The target is a peptidase C51 domain-containing protein from Bacteroidota.

Target sequence: MNPAVGMGERIVGIANGYVGSIDYNLLSKKGDFLPGNTKCNKFVYDVLLQAGASPGLPNQPGRWGMPGPKPPIAAQWANANYNISGWVVVSSPMPGDVASFSGHVGIVSGNGLTISATLHNGVVRNDWGFRTGRTPVFRRFVGYSQYY

Starting minibinder sequence: EDELIAALKGTNFDGMTEKQLQQFFDALIRFLIDNGYISDDDDDDDNYLLRLVVYYYKYYRRRLQ

Computed backbone of the complex, before any changes:
Amino acid sequence: MNPAVGMGERIVGIANGYVGSIDYNLLSKKGDFLPGNTKCNKFVYDVLLQAGASPGLPNQPGRWGMPGPKPPIAAQWANANYNISGWVVVSSPMPGDVASFSGHVGIVSGNGLTISATLHNGVVRNDWGFRTGRTPVFRRFVGYSQYY
Amino acid sequence: EDELIAALKGTNFDGMTEKQLQQFFDALIRFLIDNGYISDDDDDDDNYLLRLVVYYYKYYRRRLQ
Repeated sequence: MNPAVGMGERIVGIANGYVGSIDYNLLSKKGDFLPGNTKCNKFVYDVLLQAGASPGLPNQPGRWGMPGPKPPIAAQWANANYNISGWVVVSSPMPGDVASFSGHVGIVSGNGLTISATLHNGVVRNDWGFRTGRTPVFRRFVGYSQYY
Repeated sequence: EDELIAALKGTNFDGMTEKQLQQFFDALIRFLIDNGYISDDDDDDDNYLLRLVVYYYKYYRRRLQ
């Protein structure tokens, strides 16, 4: 791995590996996200977990014996006043940032593009997060607090 | 939207396999996206048609056991 590669580039690389996957479609099953559950937030969560940048969850991540998904929902990512541990709101997007509106969340890939899981067309790289008339909330990983 | 509700309630889902049910709802979702009634990349919980489709999909899937 090139030592100059940051977390943002790692996140984008992982997200790009999912382009074309239908595993996050509305009627697909992905882990505890069942057919009929929307999965844009699950996609983002899985990418970030694999990258080592897992977001803080309001109900604690990964609780044993608790059915169902714990990823922050798109509305939580999009609420600039809602804390997500390790992630800060930023004004200018960079590759690897999370872009969100209350109804959809994805990964900034660069060059005016995002990667996100759609309802029916799989994980796509397109201009979703940069379409005119709306500006998403962007968040960037800054690491976790150290004890002491 | 009244026509969608009537079609969902009036469609004979009895006797469908789970695969046939999923194929029907996949086609319905594709139709709604293709005609601009719902967005492929905006899964806002406030979209009435999306909520309706999801509700009836889950309802009939559960009845198939």

Every structure and every verdict on binding here was computed, not measured.

The first variant changed the binder's glutamate 1 to methionine and aspartate 26 to lysine, and it scored above the start. The starting design could not be placed on the target with confidence, but this one could. Lys26, in the second helix, lay against the target's Leu27, while Met1 found no lasting partner. Lysine's long carbon stem suits a leucine neighbour, though the edits were not tested separately. Both were carried forward.

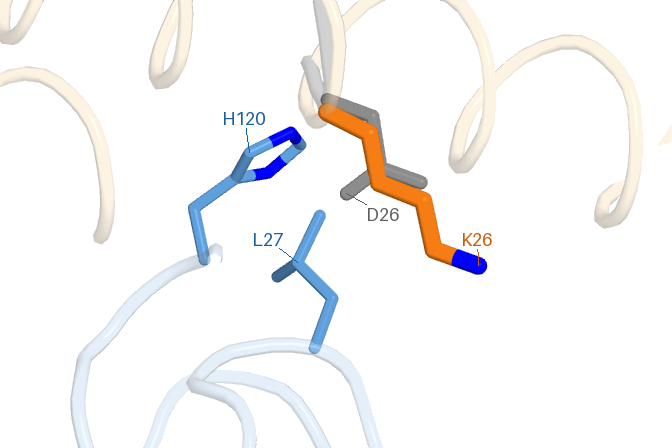
Aspartate 26 to lysine near the target's Leu27 and His120, with the old side chain gray, the new one orange and the target's residues blue. Dashes in these pictures mark polar contacts in a single prediction; the text goes by what most predictions agree on, which may be fewer bonds.

Changing isoleucine 33 to phenylalanine and lysine 58 to valine was predicted to diminish binding sharply. Ile33, in the second helix, had only grazed the target's Leu119 and His120, and Lys58, in the third, had rested on its Gly36. The variant had no reliable placement. Valine may have been too short to reach the glycine, or the new ring too bulky. Neither edit was kept.

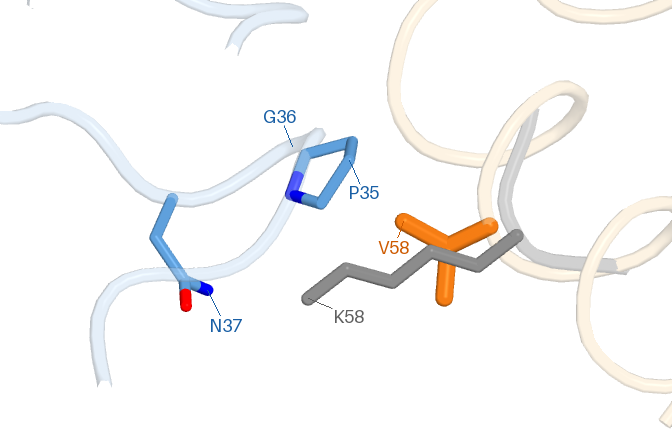
Lysine 58 to valine, beside the target's Pro35, Gly36 and Asn37.

Next came isoleucine 29 to leucine, aspartate 41 to glutamine and aspartate 45 to glutamate, which together scored above the running best. Ile29 had packed on the target's Leu26, and leucine, branching farther from the backbone, also reached Leu119 and His120.

In the binder's acidic loop, Gln41 gave up aspartate's salt bridge to the target's Arg131. It kept contact with His104, Trp128 and Asn126, and added packing on Thr118 and hydrogen bonds to Ser116 and, through the backbone, His104. Glu45 lost a faint touch on the target's Ser102 and Gly103, while the binder's Asp43 settled against Thr38. The broader contacts plausibly outweighed the lost charge pair, and this became the running best.

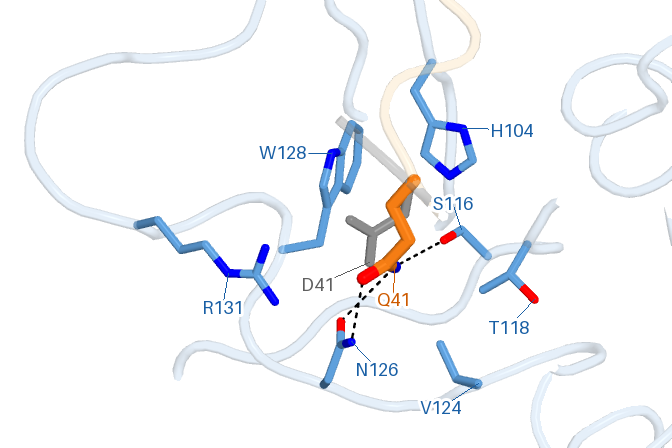
Aspartate 41 to glutamine among the target's His104, Ser116, Thr118, Asn126, Trp128 and Arg131.

With leucine 29 to tyrosine and aspartate 43 to asparagine, the variant scored far below the running best, and its position on the target became uncertain. Asp43 had nestled against the target's Thr38, Cys40 and Leu119, with a backbone hydrogen bond to Gly103. Asparagine keeps that shape but drops the charge, while tyrosine may have crowded the space that leucine filled. Either could explain the loss, and both were discarded.

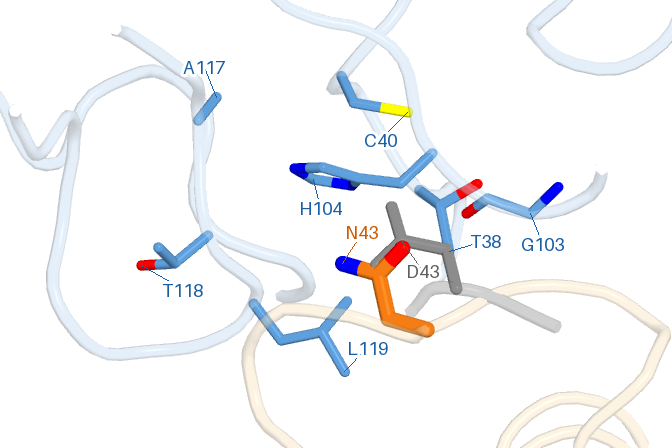
Aspartate 43 to asparagine, with the target's Thr38, Cys40, Gly103 and Leu119.

Aspartate 42 to asparagine and tyrosine 57 to phenylalanine were together predicted to diminish binding greatly. Loop residue 42 still touched the target only lightly. In the third helix, Phe57 kept tyrosine's packing on the target's Leu27 and Pro35 and added Gly36. Elsewhere, the binder's Arg30 gained a hydrogen bond to His120, while its Gln22 lost one to the Leu27 backbone and its Gln41 lost one to Ser116. These modest shifts do not readily explain so large a drop. The running best stood.

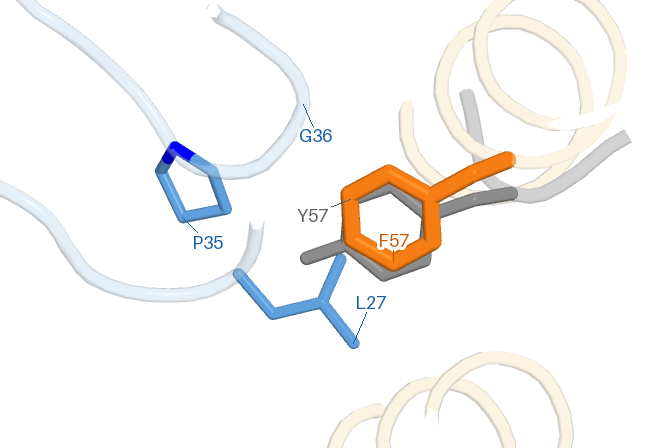
Tyrosine 57 to phenylalanine, next to the target's Leu27, Pro35 and Gly36.

The variant with lysine 26 to arginine and aspartate 40 to leucine scored far below the running best and had no dependable fit. Asp40, in the loop, had hydrogen bonded to the target's Asn121 and to the backbone of Leu119 and His120, while packing on Thr118. Leucine is similar in size, but its side chain cannot form hydrogen bonds. That makes it the likelier cause, although arginine may also have disturbed the contact with the target's Leu27.

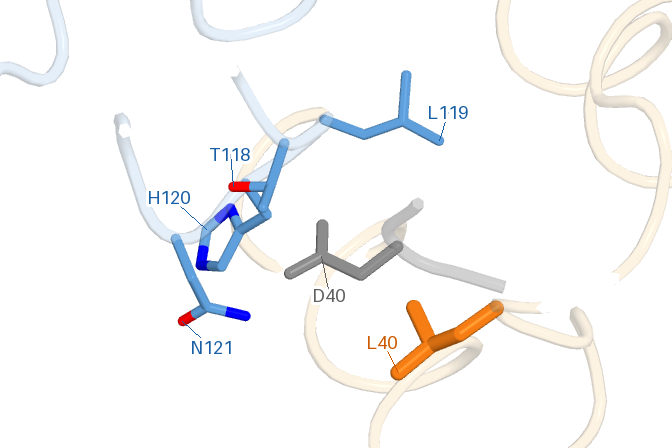
Aspartate 40 to leucine, overlaid on the earlier design's pose by the target's Thr118, Leu119, His120 and Asn121.

Aspartate 40 to leucine appeared again, now with arginine 30 to threonine and aspartate 42 to tryptophan. Predicted binding was heavily diminished, and no trustworthy complex emerged. Besides removing the Asp40 side chain's hydrogen bonds, the edits shortened a helix residue that had leaned on the target's His120. They also put a large ring where Asp42 had just brushed its Gly103 and His104.

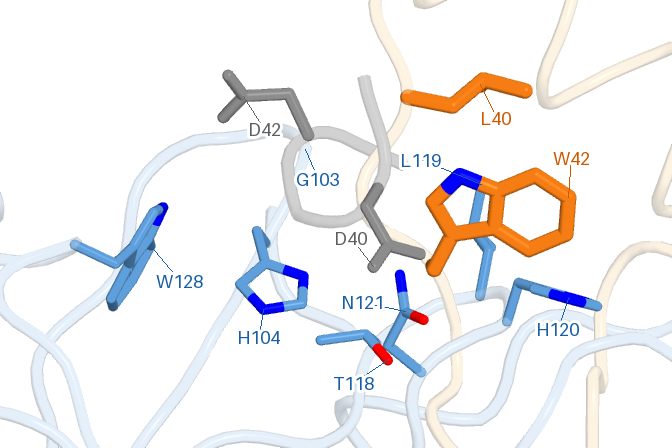
Aspartate 40 to leucine and aspartate 42 to tryptophan, overlaid on the earlier pose near the target's Gly103, His104, Leu119 and Asn121.

A variant combining glutamine 41 to glycine, aspartate 43 to histidine and tyrosine 57 to phenylalanine scored far lower than the running best. It could not be positioned reliably. Glycine removed the side chain that had bonded to the target's Ser116 and Asn126, and probably made the loop floppier. Histidine may also have been too large for the spot Asp43 held beside the target's Cys40.

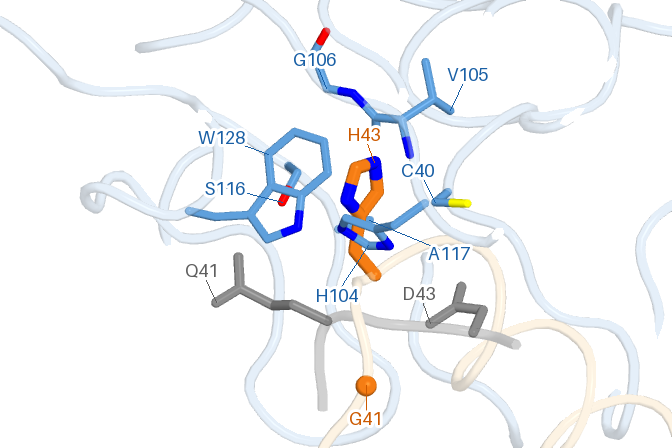
Glutamine 41 to glycine and aspartate 43 to histidine, superposed on the earlier pose with the target's Cys40, His104, Ser116 and Trp128.

Leucine 29 to phenylalanine, arginine 30 to leucine and arginine 61 to histidine were predicted to diminish binding severely, leaving the complex ill defined. Leu29 and Arg30 had both met the target's His120, whereas Arg61, in the third helix, had only skimmed its Pro35. As with tyrosine, a rigid ring at position 29 may have fitted poorly, but the other edits could share the blame.

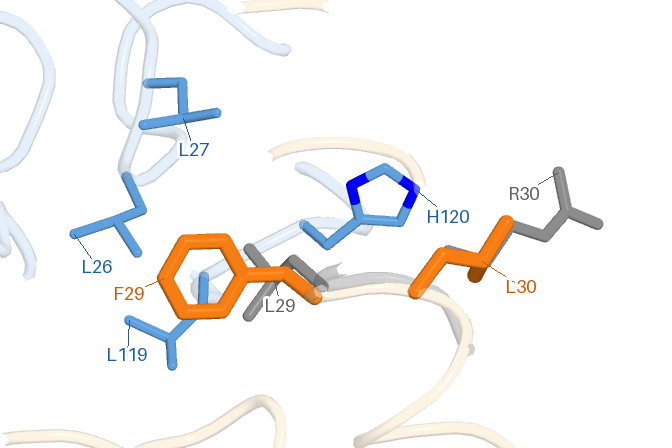
Leucine 29 to phenylalanine and arginine 30 to leucine, facing the target's Leu26, Leu27, Leu119 and His120.

Pairing leucine 29 to isoleucine with tyrosine 57 to phenylalanine gave a variant that scored far below the running best and lacked a convincing placement. Isoleucine had earlier packed only on the target's Leu26, so restoring it may have cost the reach to Leu119 and His120. Each of these residues had appeared in a design that did dock, so neither alone ruled out a fit.

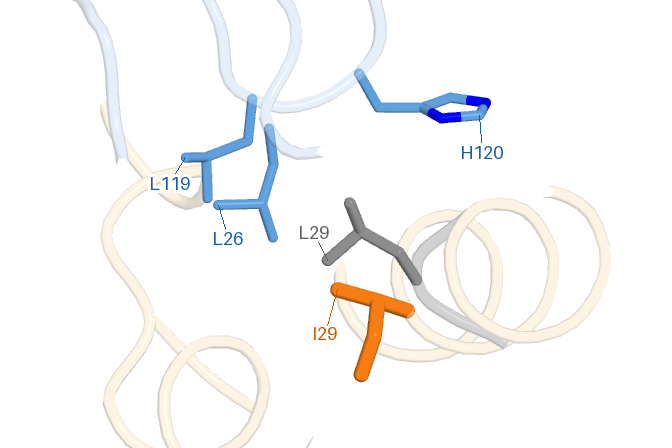
Leucine 29 to isoleucine, laid over the earlier pose beside the target's Leu26, Leu119 and His120.

Leucine 29 to alanine with arginine 61 to glutamate also scored far lower, with no clear docking position. Alanine's methyl group probably could not span the gap between the target's Leu26 and Leu119. Arg61 had made little contact, though reversing its charge could have mattered in an already acidic binder.

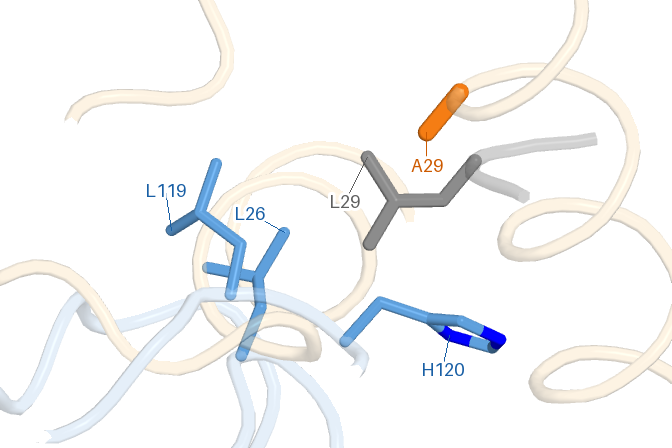
Leucine 29 to alanine, superposed on the earlier pose with the target's Leu26, Leu119 and His120.

Changing leucine 50 to asparagine and arginine 61 to leucine was predicted to diminish binding steeply, and the placement became unreliable. Leu50, in the third helix, had packed on the target's Leu119. A polar amide is a poor partner for that greasy side chain, which seems a likelier explanation than losing Arg61's light touch on the target's Pro35.

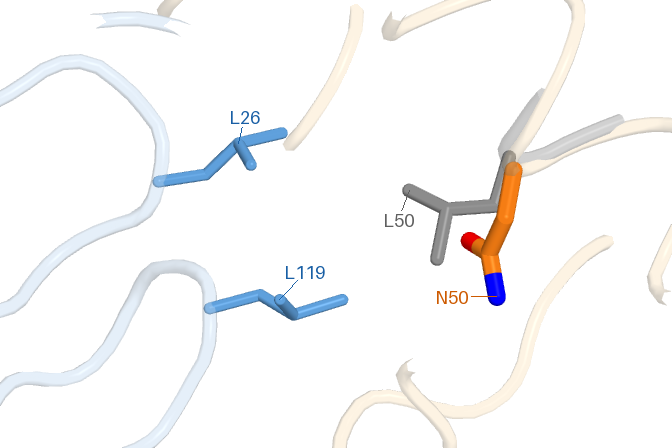
Leucine 50 to asparagine, overlaid on the earlier pose near the target's Leu26 and Leu119.

Tyrosine 57 to lysine and arginine 61 to valine produced a variant that scored far below the running best and had no settled fit. Tyrosine had lain against the target's Leu27 and Pro35. Aromatic rings pack well on proline, and a flexible, charged lysine probably could not supply the same flat surface, though the valine's part is unknown.

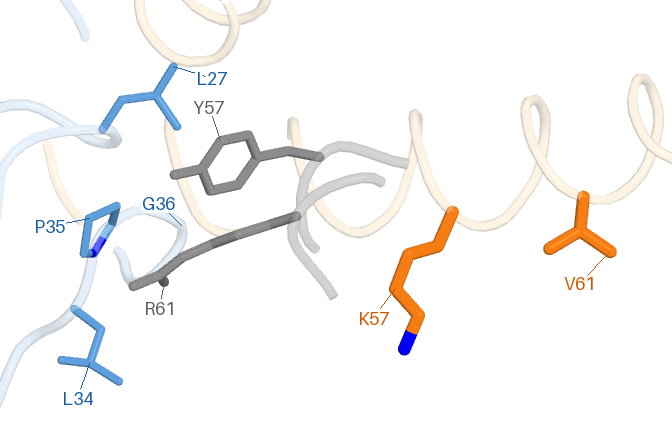
Tyrosine 57 to lysine and arginine 61 to valine, laid over the earlier pose by the target's Leu27, Leu34, Pro35 and Gly36.

The next variant carried isoleucine 38 to phenylalanine, aspartate 40 to glutamate and tyrosine 57 to tryptophan. It was predicted to diminish binding greatly and could not be docked with confidence. All three side chains grew, including loop residue 38, which had lightly touched the target's Leu119. Glutamate kept the charge at position 40, but its extra carbon may have pushed the acid past its hydrogen-bonding partners.

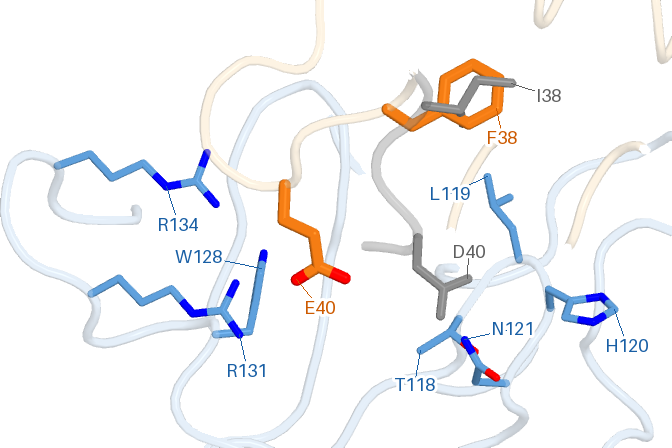
Aspartate 40 to glutamate and isoleucine 38 to phenylalanine, superposed on the earlier pose around the target's Thr118, Leu119, His120 and Asn121.

Aspartate 43 to glutamate, together with tyrosine 57 to phenylalanine, scored far below the running best, again without a credible placement. The longer acid may not have fitted beside the target's Thr38 and Cys40. However, every variant containing Phe57 had fallen heavily, so the missing hydroxyl was just as plausible a cause.

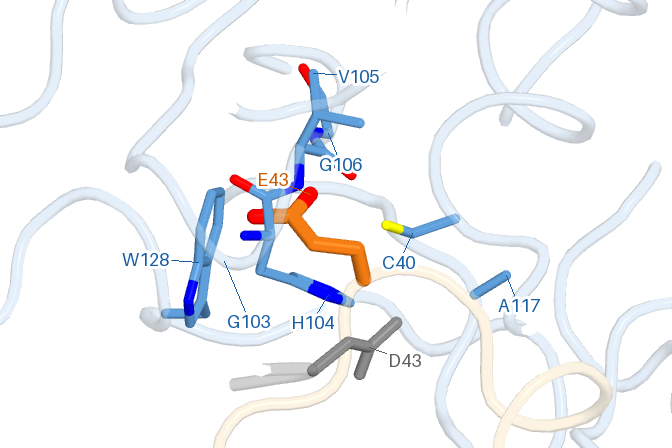
Aspartate 43 to glutamate, overlaid on the earlier pose with the target's Cys40, Gly103, His104 and Trp128.

With leucine 29 to alanine and serine 39 to alanine, predicted binding was sharply diminished and the complex was uncertain. Ser39, in the loop, had made only glancing contact with the target's Leu119. Ala29 had now fared badly alongside two different edits at the interface's margin, which suggested that the lost leucine packing mattered most.

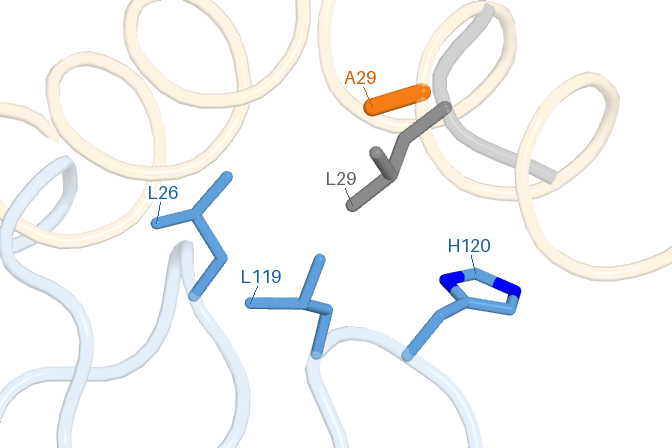
Leucine 29 to alanine, laid over the earlier pose among the target's Leu26, Leu119 and His120.

Arginine 30 to lysine and valine 54 to isoleucine were predicted to boost binding. Lys30 stayed against the target's His120, and Ile54, in the third helix, stayed against its Leu26. The binder's Asp43 shifted its packing from Thr38 to Gly103, and its Gln22 lost the hydrogen bond to the Leu27 backbone. Isoleucine's extra carbon may have filled the space better, but the contacts showed no obvious source for the gain. Both edits joined the running best.

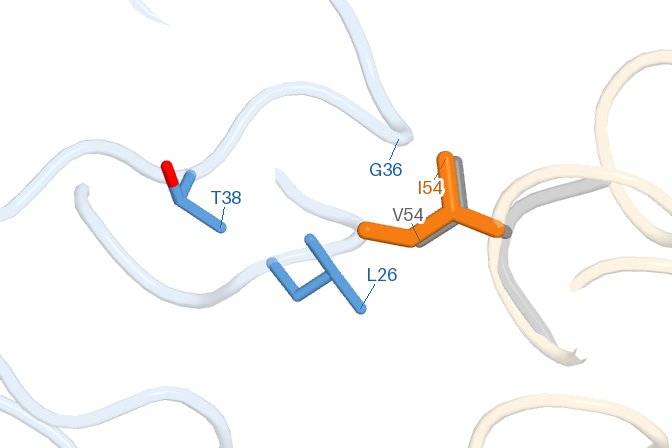
Valine 54 to isoleucine, near the target's Leu26, Gly36 and Thr38.

Glutamine 22 to isoleucine with glutamine 41 to glutamate scored above the running best. In the second helix, Gln22 had been only brushing the target's Leu27 and Pro35, whereas Ile22 packed on the proline. Glu41 gave up contacts with the target's Ser116 and Thr118, but still packed on His104 and Trp128 and hydrogen bonded to Asn126. It also restored the salt bridge to Arg131, combining glutamine's length with aspartate's charge. Either edit could have supplied the gain, and both were kept.

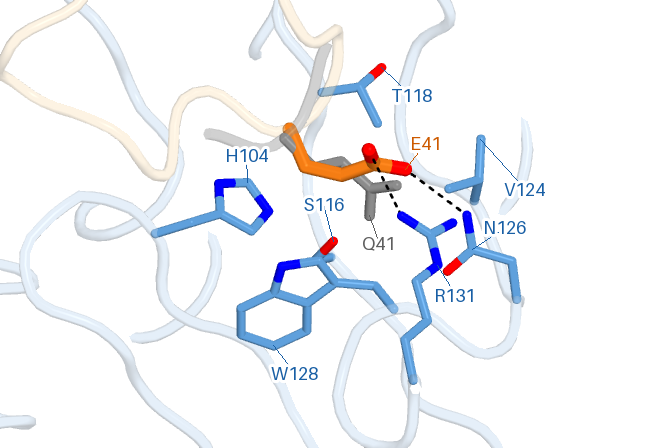
Glutamine 41 to glutamate among the target's His104, Ser116, Thr118, Asn126, Trp128 and Arg131.

That variant was the best overall, scoring far above the start with a confidently predicted interface.

Final sequence: MDELIAALKGTNFDGMTEKQLIQFFKALLKFLIDNGYISDEDDDEDNYLLRLVIYYYKYYRRRLQ

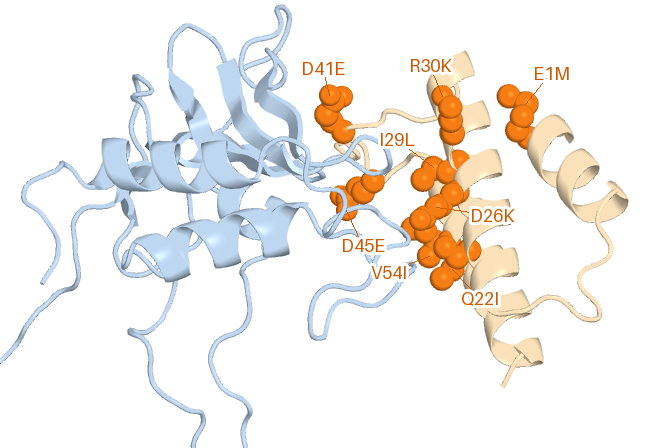
The whole final complex, with the target pale blue, the binder pale orange and the side chains that differ from the start as orange spheres.

The predictions favored a binder that covered the target's nonpolar residues with two helices and met its polar ones with an acidic loop. On the helices, that meant medium-sized aliphatic side chains: Leu29 against the target's Leu26 and Leu119, Leu50 against Leu119, Ile54 against Leu26 and Ile22 against Pro35. The binder's Tyr57 covered Leu27, Pro35 and Gly36, and its lysines at 26, 30 and 58 lay along Leu27, His120 and Gly36, respectively.

In the loop, they favored a short acid at binder position 40, bonding to the target's stretch from Thr118 to Asn121. Position 41 suited a polar side chain that could pack on the target's His104 and Trp128 and bond to Asn126, with glutamate also pairing with Arg131. In the final model, the binder's Asp42 rested on Leu119, while its Asp43 bonded to Trp128 and formed a salt bridge with Arg134.

The predictions argued against rings or alanine at binder position 29, a polar residue at 50, glycine at 41, and replacing Asp40, Asp43 or Tyr57 even with close relatives. Since every edit came with at least one other, these were patterns across variants, and no single residue's effect was isolated.